Substitutions in a minibinder against a DUF2846 domain-containing protein

The target is a DUF2846 domain-containing protein from Betaproteobacteria.

Target sequence: MNFTRRVLPLLAIVLLAGCASGVKHADMKSSMPTIKPGEGRIYFLRSSSMMGAAIQPTIMLDGQAVGQSMPGGFFYVDRPAGNYKVSGATEVERSLSLTLAAKEVKYVRSSISFGVVAGRVNFDLMESAAAEAELAGLAYTGGPKK

Starting binder sequence: QSPAEEFNDMLDDIVERAKKKGLKDPEAFRKNLQKYAKPFVKLGKEKRKEFAAGMEKQFQNFLKELQ

Modelled complex:
Amino acid sequence: MNFTRRVLPLLAIVLLAGCASGVKHADMKSSMPTIKPGEGRIYFLRSSSMMGAAIQPTIMLDGQAVGQSMPGGFFYVDRPAGNYKVSGATEVERSLSLTLAAKEVKYVRSSISFGVVAGRVNFDLMESAAAEAELAGLAYTGGPKK
Amino acid sequence: QSPAEEFNDMLDDIVERAKKKGLKDPEAFRKNLQKYAKPFVKLGKEKRKEFAAGMEKQFQNFLKELQ
Repeated sequence: MNFTRRVLPLLAIVLLAGCASGVKHADMKSSMPTIKPGEGRIYFLRSSSMMGAAIQPTIMLDGQAVGQSMPGGFFYVDRPAGNYKVSGATEVERSLSLTLAAKEVKYVRSSISFGVVAGRVNFDLMESAAAEAELAGLAYTGGPKK
Repeated sequence: QSPAEEFNDMLDDIVERAKKKGLKDPEAFRKNLQKYAKPFVKLGKEKRKEFAAGMEKQFQNFLKELQ
């Protein structure tokens, strides 16, 4: 008999979704790929706050899954210059529209607030200096996802 | 008072105040809060105070959306 079914599913969900672990942005920045001509870069980052930590929604960019909102984590994508919609859903869908220029870097922060029956994801554009300061201690959670 | 008792008192207070503001399903809301604030019981005393203050800020924002 498993020790408890109630505890095991909660632990499995938390462990599988995990807190962000990986190389910190400060330690990988010099080895990151150069942005290609005609493309910009969009960072996605989330603070290490413990409130809502178990709530880690998938982040969508124009309807394509690009990663997860994970406490203390970041990832990035490179895309052609253009207009994009970031979205995620929990009990409600939230979204953020942005324009990306060639060679531009945008920073999208996700956060979790509580709602009626589940947490709610929120997206904000960050000013680049503030985002870079926060990114320094965040762990890379991304990988090749195309 | 144990951290678990402190946690339950914080949740009960938030749920009761939400009910007075028109919350429709207090049992579902309480289960949601338990999941959202689960790390509270593992924190030391000063961090629990900071966490509770953060919970109050989140609750005030939630009340704006409830109305």

All structures and binding effects here are model predictions, and experiments might show otherwise.

The first variant combines N32F, K47Q and F59M, and computed binding goes up sharply. Binder Asn32 hydrogen-bonds to the target backbone at Gly115 and Ala118; Phe32 trades these bonds for broader packing that reaches target Ile55, Phe114 and Gly119. An aromatic ring plausibly suits these nonpolar loops. Binder Met59 keeps the contact with target Phe114, and position 47 has no lasting contact either way. Their contributions cannot be separated here, and all three pass into the current lead.

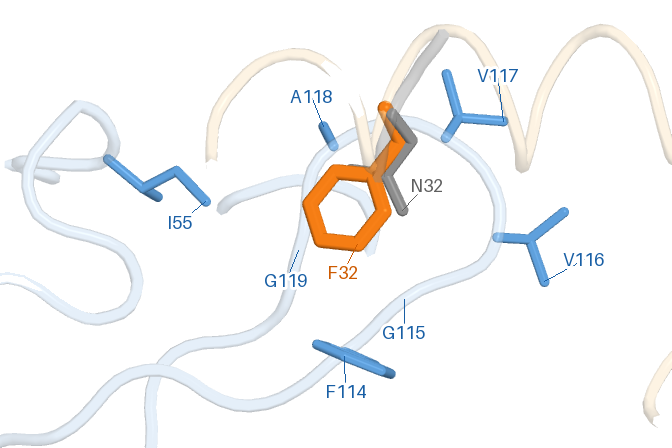
N32F beside target Ile55 and Phe114 to Gly119, with the old side chain gray, the new one orange and target residues blue. Dashes in these pictures mark polar contacts in a single prediction; the description keeps to bonds found in a majority of the models.

With F51K, predicted binding is much weaker. Phe51, in the binder's third helix, rests against target Met50 and Met51, whereas the lysine variant cannot be placed reliably. A charged group is probably a poor partner for two methionines.

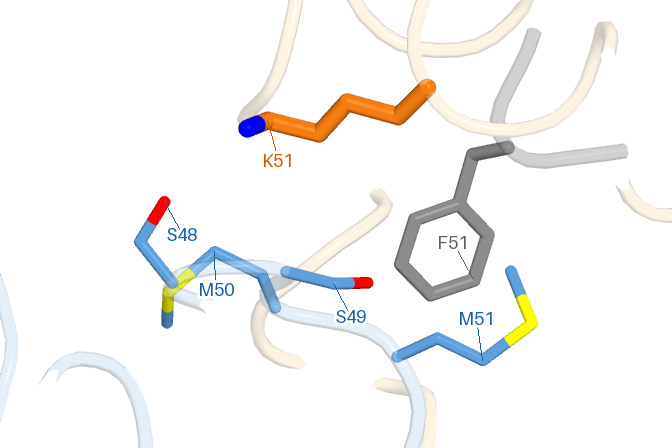
F51K laid onto the earlier pose, near target Ser48 to Met51.

M55F gives a poorer predicted binder. Both side chains touch target Met51 and Phe114. Binder Tyr36 gains backbone hydrogen bonds with the target, while binder Lys35 loses target Ile55. Flexible methionine may fit this space better than a rigid ring.

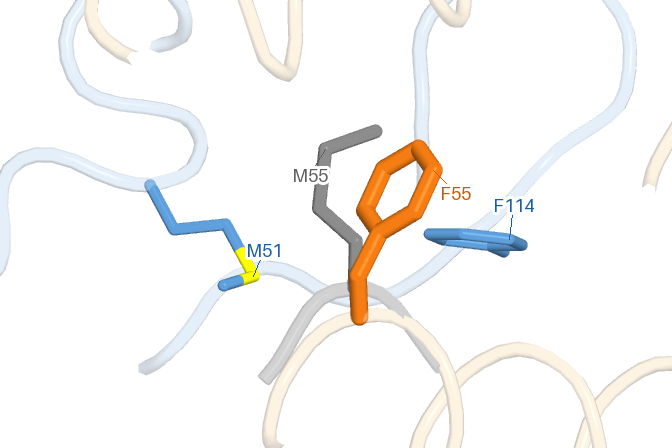
M55F with target Met51 and Phe114.

F51V is predicted to be severely damaging. No dependable bound arrangement emerges. Valine is nonpolar but short, which suggests that covering target Met50 and Met51 takes reach as well as hydrophobicity.

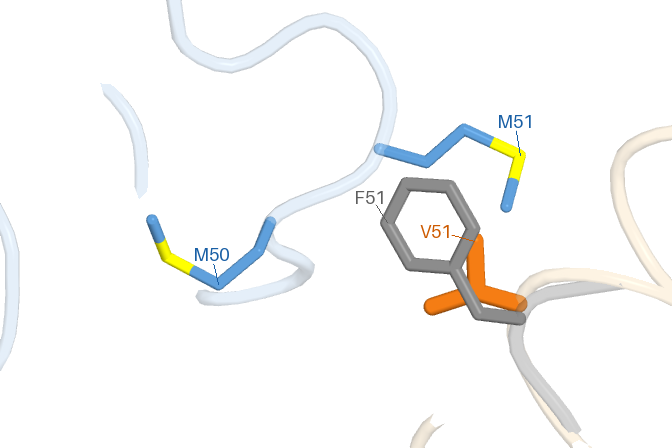
F51V laid onto the earlier pose, beside target Met50 and Met51.

When F32N, A52R and Q58M are made together, computed binding falls steeply. The bound position is uncertain. The variant gives up binder Phe32 and the Gln58 amide, which hydrogen-bonds to the target backbone at Ile112 and Phe114; binder Ala52 has no lasting contact to lose. No one substitution can be blamed.

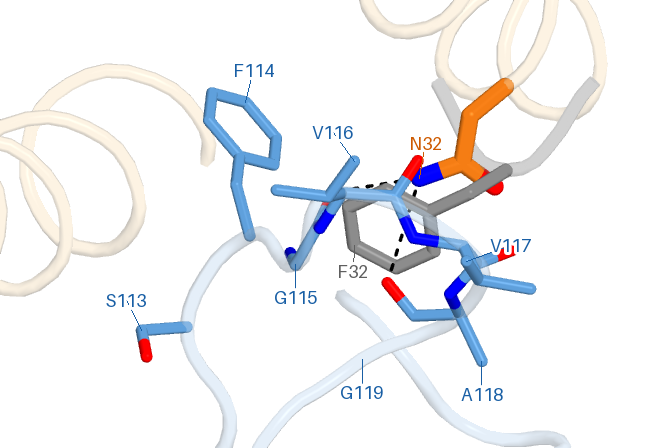
F32N with target Ser113 to Gly119.

E65L is predicted to be tolerated, with no clear change, and is not carried forward. Binder Glu65 forms a salt bridge with target Arg120, which leucine only grazes. The charge pair may contribute little, or the backbone bonds that binder Tyr36 regains may offset its loss.

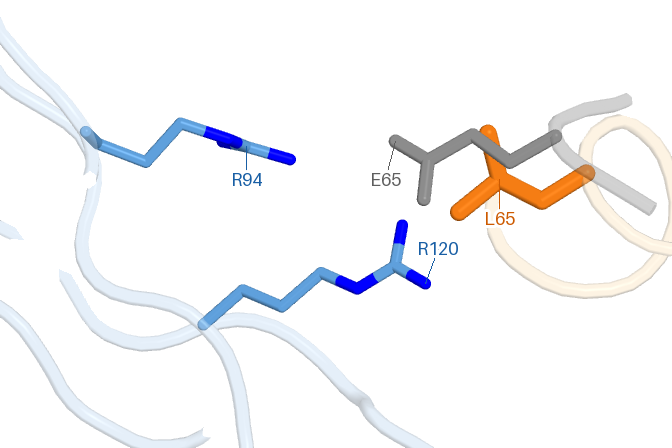
E65L with target Arg94 and Arg120.

The combination of F51V, F62L and E65D is a far poorer predicted binder. Its contacts cannot be assigned with confidence. All three side chains shrink, including binder Phe62, which lies along target Phe114, Gly115 and Val116. F51V alone causes a large predicted loss, so little is learned about the other two.

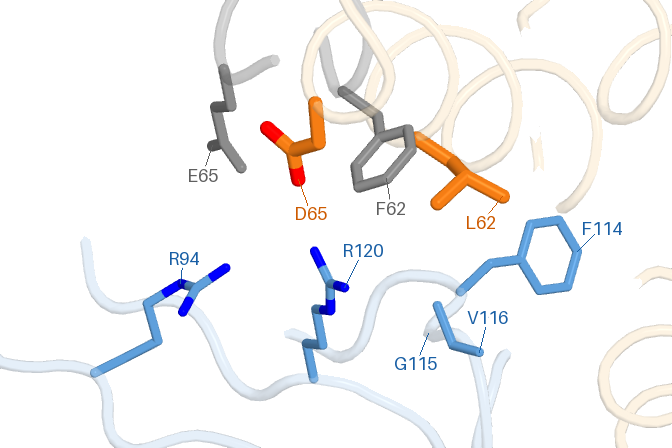
F62L and E65D with target Arg94, Phe114 to Val116 and Arg120.

F32N, L33I and P39V together weaken predicted binding greatly. Binder Ile33 and Val39 keep their predecessors' partners, target Phe114 and Met50. Binder Asn32 recovers its hydrogen bonds but lacks the ring's contacts with target Ile55 and Phe114. Lost packing is a likely cause, although two new beta-branched residues could also strain the helix.

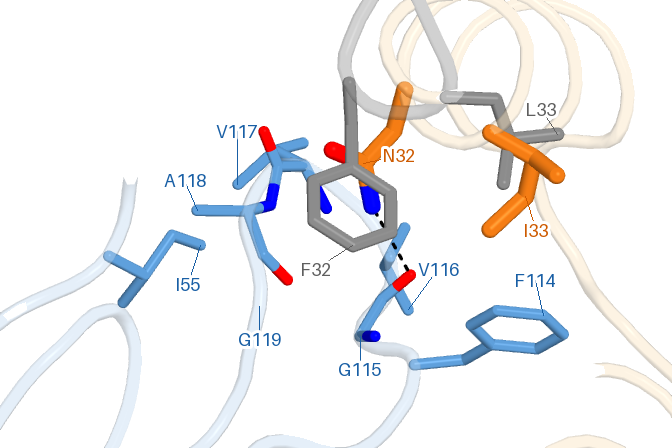
F32N and L33I with target Ile55 and Phe114 to Gly119.

G54M leaves computed binding about the same, and the current lead stays. Binder Gly54 scarcely reaches target Met51, while the new methionine settles against it. Binder Tyr36 gains a bond to the target Ile112 backbone as binder Gln58 loses one. Added nonpolar contact thus brings no evident net benefit here.

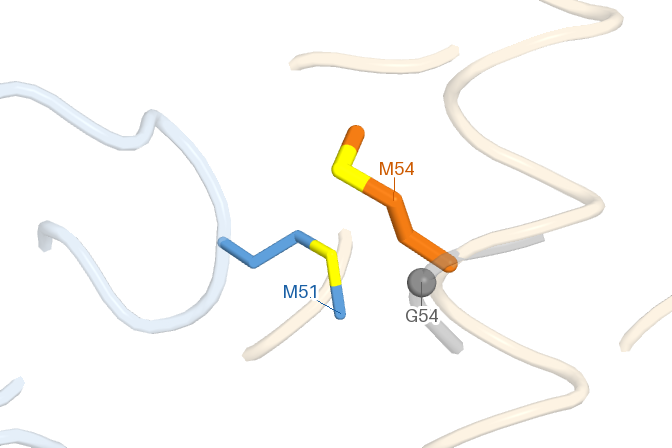
G54M with target Met51.

Combining F32Y, F51Y and Q58H is expected to hurt considerably. The complex is not reliably modelled. Both tyrosines bring hydroxyls to largely nonpolar target patches, where burial may be costly, and histidine may not reproduce glutamine's hydrogen bonds. Any of these could be responsible.

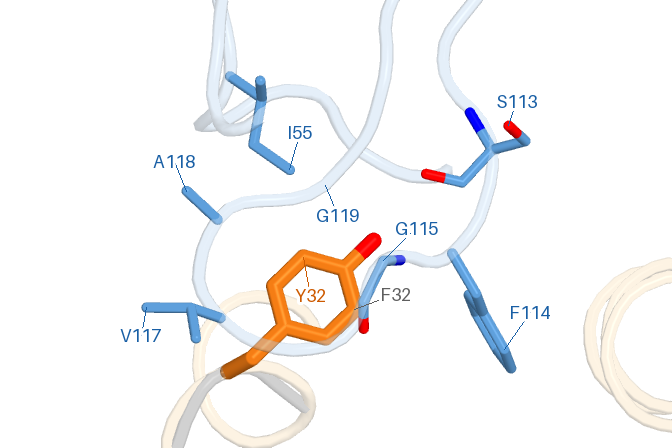
F32Y laid onto the earlier pose, near target Ile55, Phe114 and Val117.

Q58Y sends computed binding far down. Binder Gln58 touches target Phe114 and bonds to the backbone there and at Ile112, whereas the tyrosine variant has no well-defined placement. The bulky ring probably cannot fit where the slender amide does.

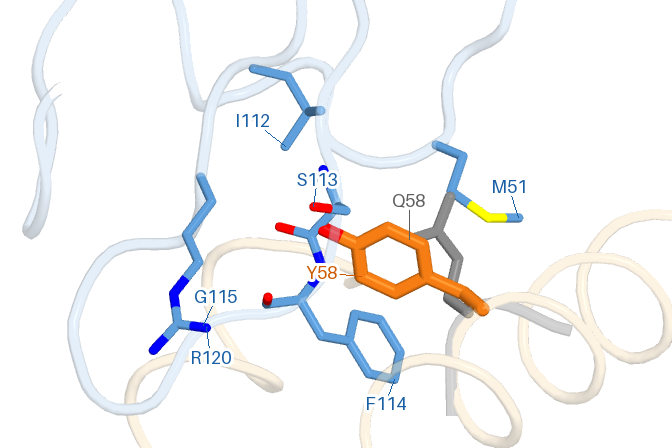
Q58Y laid onto the earlier pose, near target Met51, Ile112 to Gly115 and Arg120.

V41I is predicted to be advantageous and joins the current lead. Neither residue, in the binder's second helix, makes lasting contact with the target. Elsewhere, binder Ile14 now reaches target Phe114, and binder Tyr36 bonds to the backbone of target Gly52 and Ile112, while binder Gln58 loses its bond to the latter. The effect seems indirect, perhaps through packing within the binder.

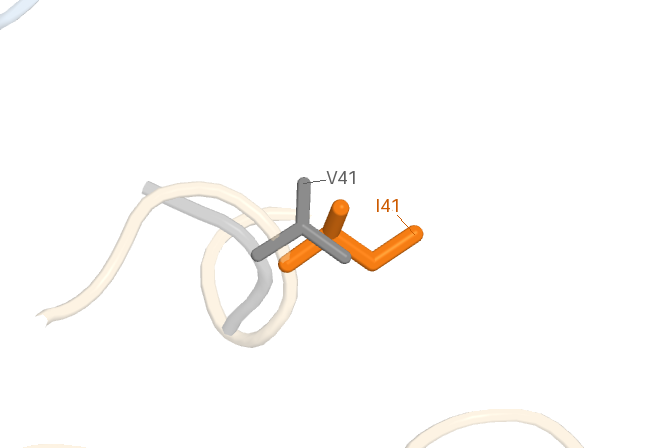
V41I with the old binder laid onto the new pose and no target residue close enough to draw.

Predicted binding is weaker with A4E. This position in the binder's first helix stays clear of the target before and after. Binder Ile14, Lys35 and Tyr36 lose interactions with target Phe114, Ala54 and Gly52, respectively, while binder Leu23 and Gln58 gain others. These mixed shifts do not clearly explain the result.

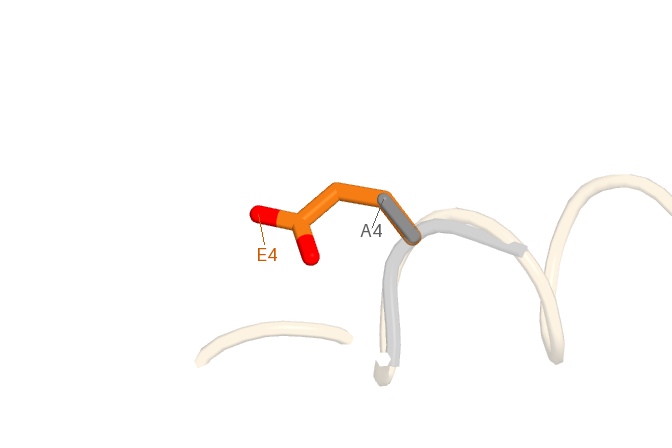
A4E with the old binder laid onto the new pose and no target residue close enough to draw.

F32L yields a much poorer predicted binder. Leucine still lies along the target loop from Gly115 to Gly119 but misses target Ile55 and Phe114. Hydrophobicity alone appears insufficient; the broad phenyl ring may be needed to span both loops.

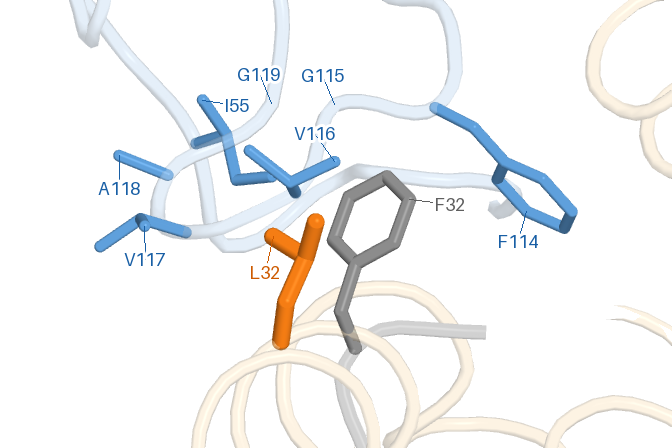
F32L with target Ile55 and Phe114 to Gly119.

With I14M, computed binding goes up, and the variant becomes the current lead. Both side chains reach from the first helix to target Phe114. Binder Leu23 gains contact with target Val116, while binder Phe32 loses target Gly115. The longer, unbranched methionine may adapt more easily to the target's ring.

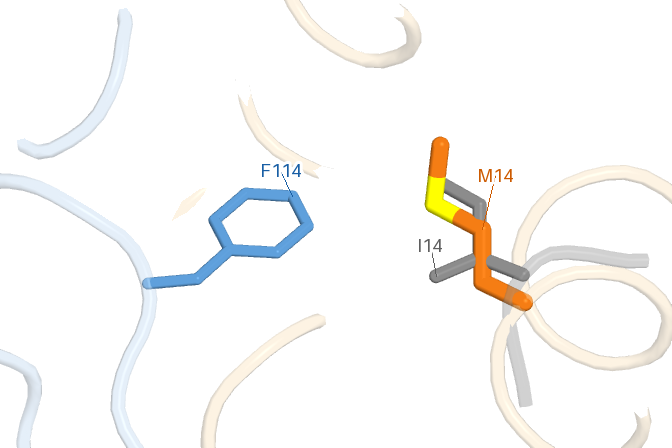
I14M with target Phe114.

F32W is expected to hurt binding badly. Tryptophan touches the same target residues as phenylalanine, but its neighbours shift: binder Leu23 loses target Val116, and binder Phe29 loses target Phe114 and swaps its backbone bond with Val116 for packing. The larger ring may crowd a space that phenylalanine just fills.

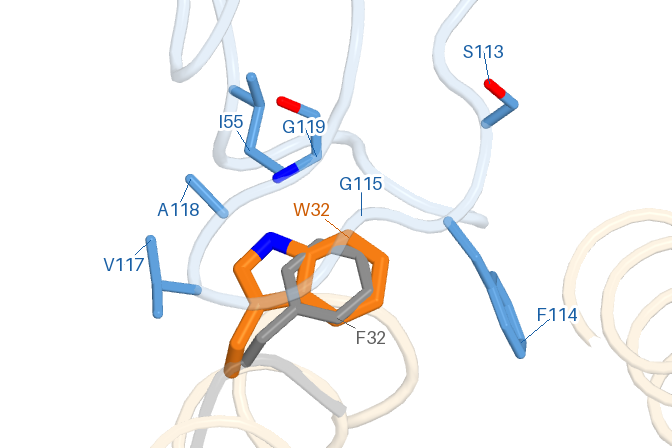
F32W near target Ile55, Phe114 and Val117 to Gly119.

For F32N, P39V and Q58N together, predicted binding is far weaker. No trustworthy complex results. The variant removes the Phe32 ring, replaces the binder proline beside target Met50 and shortens the side chain against target Ser113 and Phe114. Every variant restoring Asn32 fares badly, though none tests it alone.

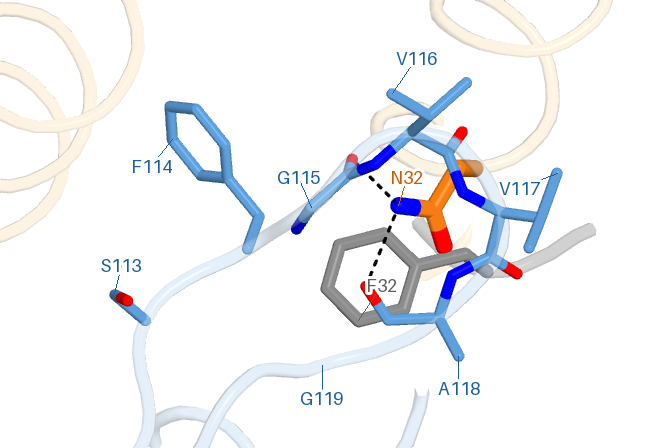
F32N with target Ser113 to Gly119.

M59F, a return to the starting residue, lowers computed binding markedly. Either side chain touches target Phe114; binder Leu23 loses target Val116 and binder Phe32 regains target Gly115. These small shifts hardly explain so large a loss, but a rigid ring may crowd the pocket around Phe114. This variant isolates the value of binder Met59 in the current lead.

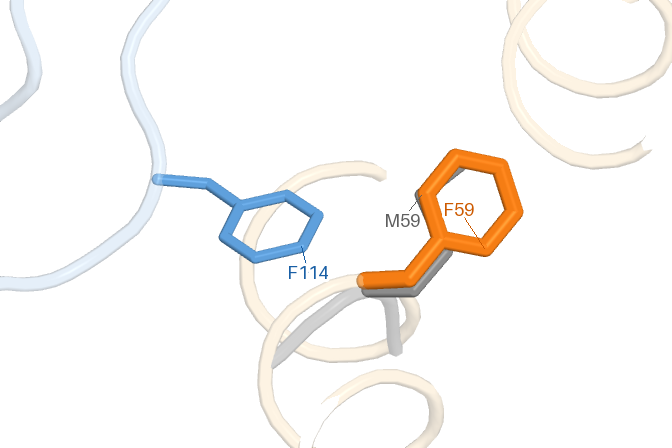
M59F with target Phe114.

M59D is predicted to be highly damaging. Methionine's contact with target Phe114 gives way to an uncertain placement. Aspartate is short and charged, and probably both underfills this nonpolar site and resists burial.

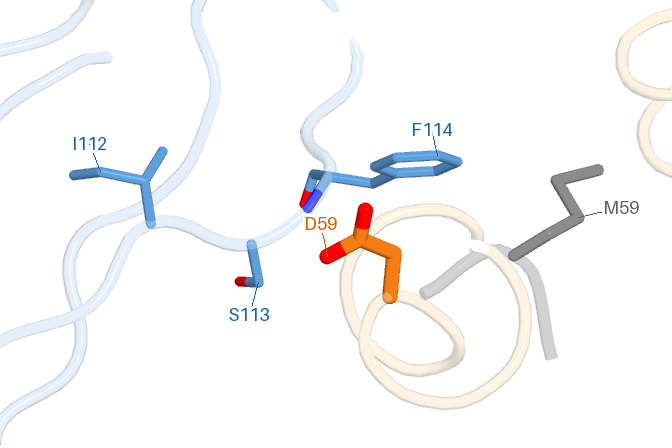
M59D laid onto the earlier pose, near target Ile112, Ser113 and Phe114.

The best design overall carries I14M, N32F, V41I, K47Q and F59M. It is a far better predicted binder than the start, and its interface is modelled with confidence.

Final binder sequence: QSPAEEFNDMLDDMVERAKKKGLKDPEAFRKFLQKYAKPFIKLGKEQRKEFAAGMEKQMQNFLKELQ

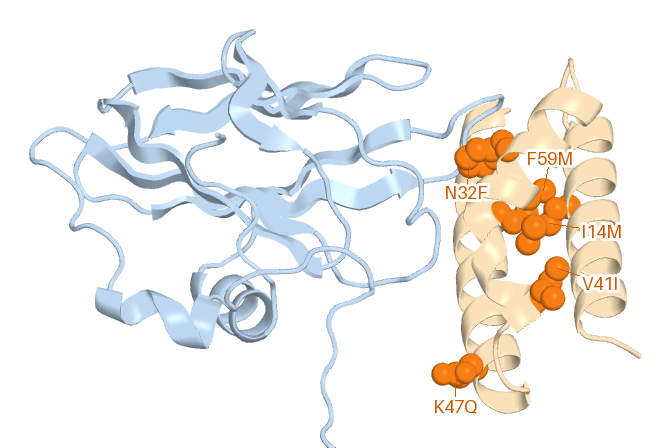
The final complex, with the target pale blue, the binder pale orange and side chains that differ from the start as orange spheres.

The predictions favor a binder that surrounds target Phe114 with closely fitted, mostly nonpolar side chains, here Met14, Phe29, Phe32, Leu33, Tyr36, Met55, Gln58, Met59 and Phe62. Flexible methionine is preferred to isoleucine at binder position 14 and to phenylalanine at 55 and 59. Position 32 favors phenylalanine, which bridges target Ile55 and the Phe114 loop, over leucine or tryptophan. A second patch, target Met50 and Met51, calls for a large nonpolar residue such as binder Phe51, with binder Pro39 and Leu43 alongside. Glutamine is preferred to tyrosine at binder position 58, and isoleucine to valine at 41, outside the interface.

The salt bridge to target Arg120 appears replaceable, and extra packing from binder position 54 offers no predicted gain. The changes to avoid are charges at binder positions 51 and 59, glutamate at 4, smaller side chains at 32 and 51, and added aromatic bulk around target Phe114.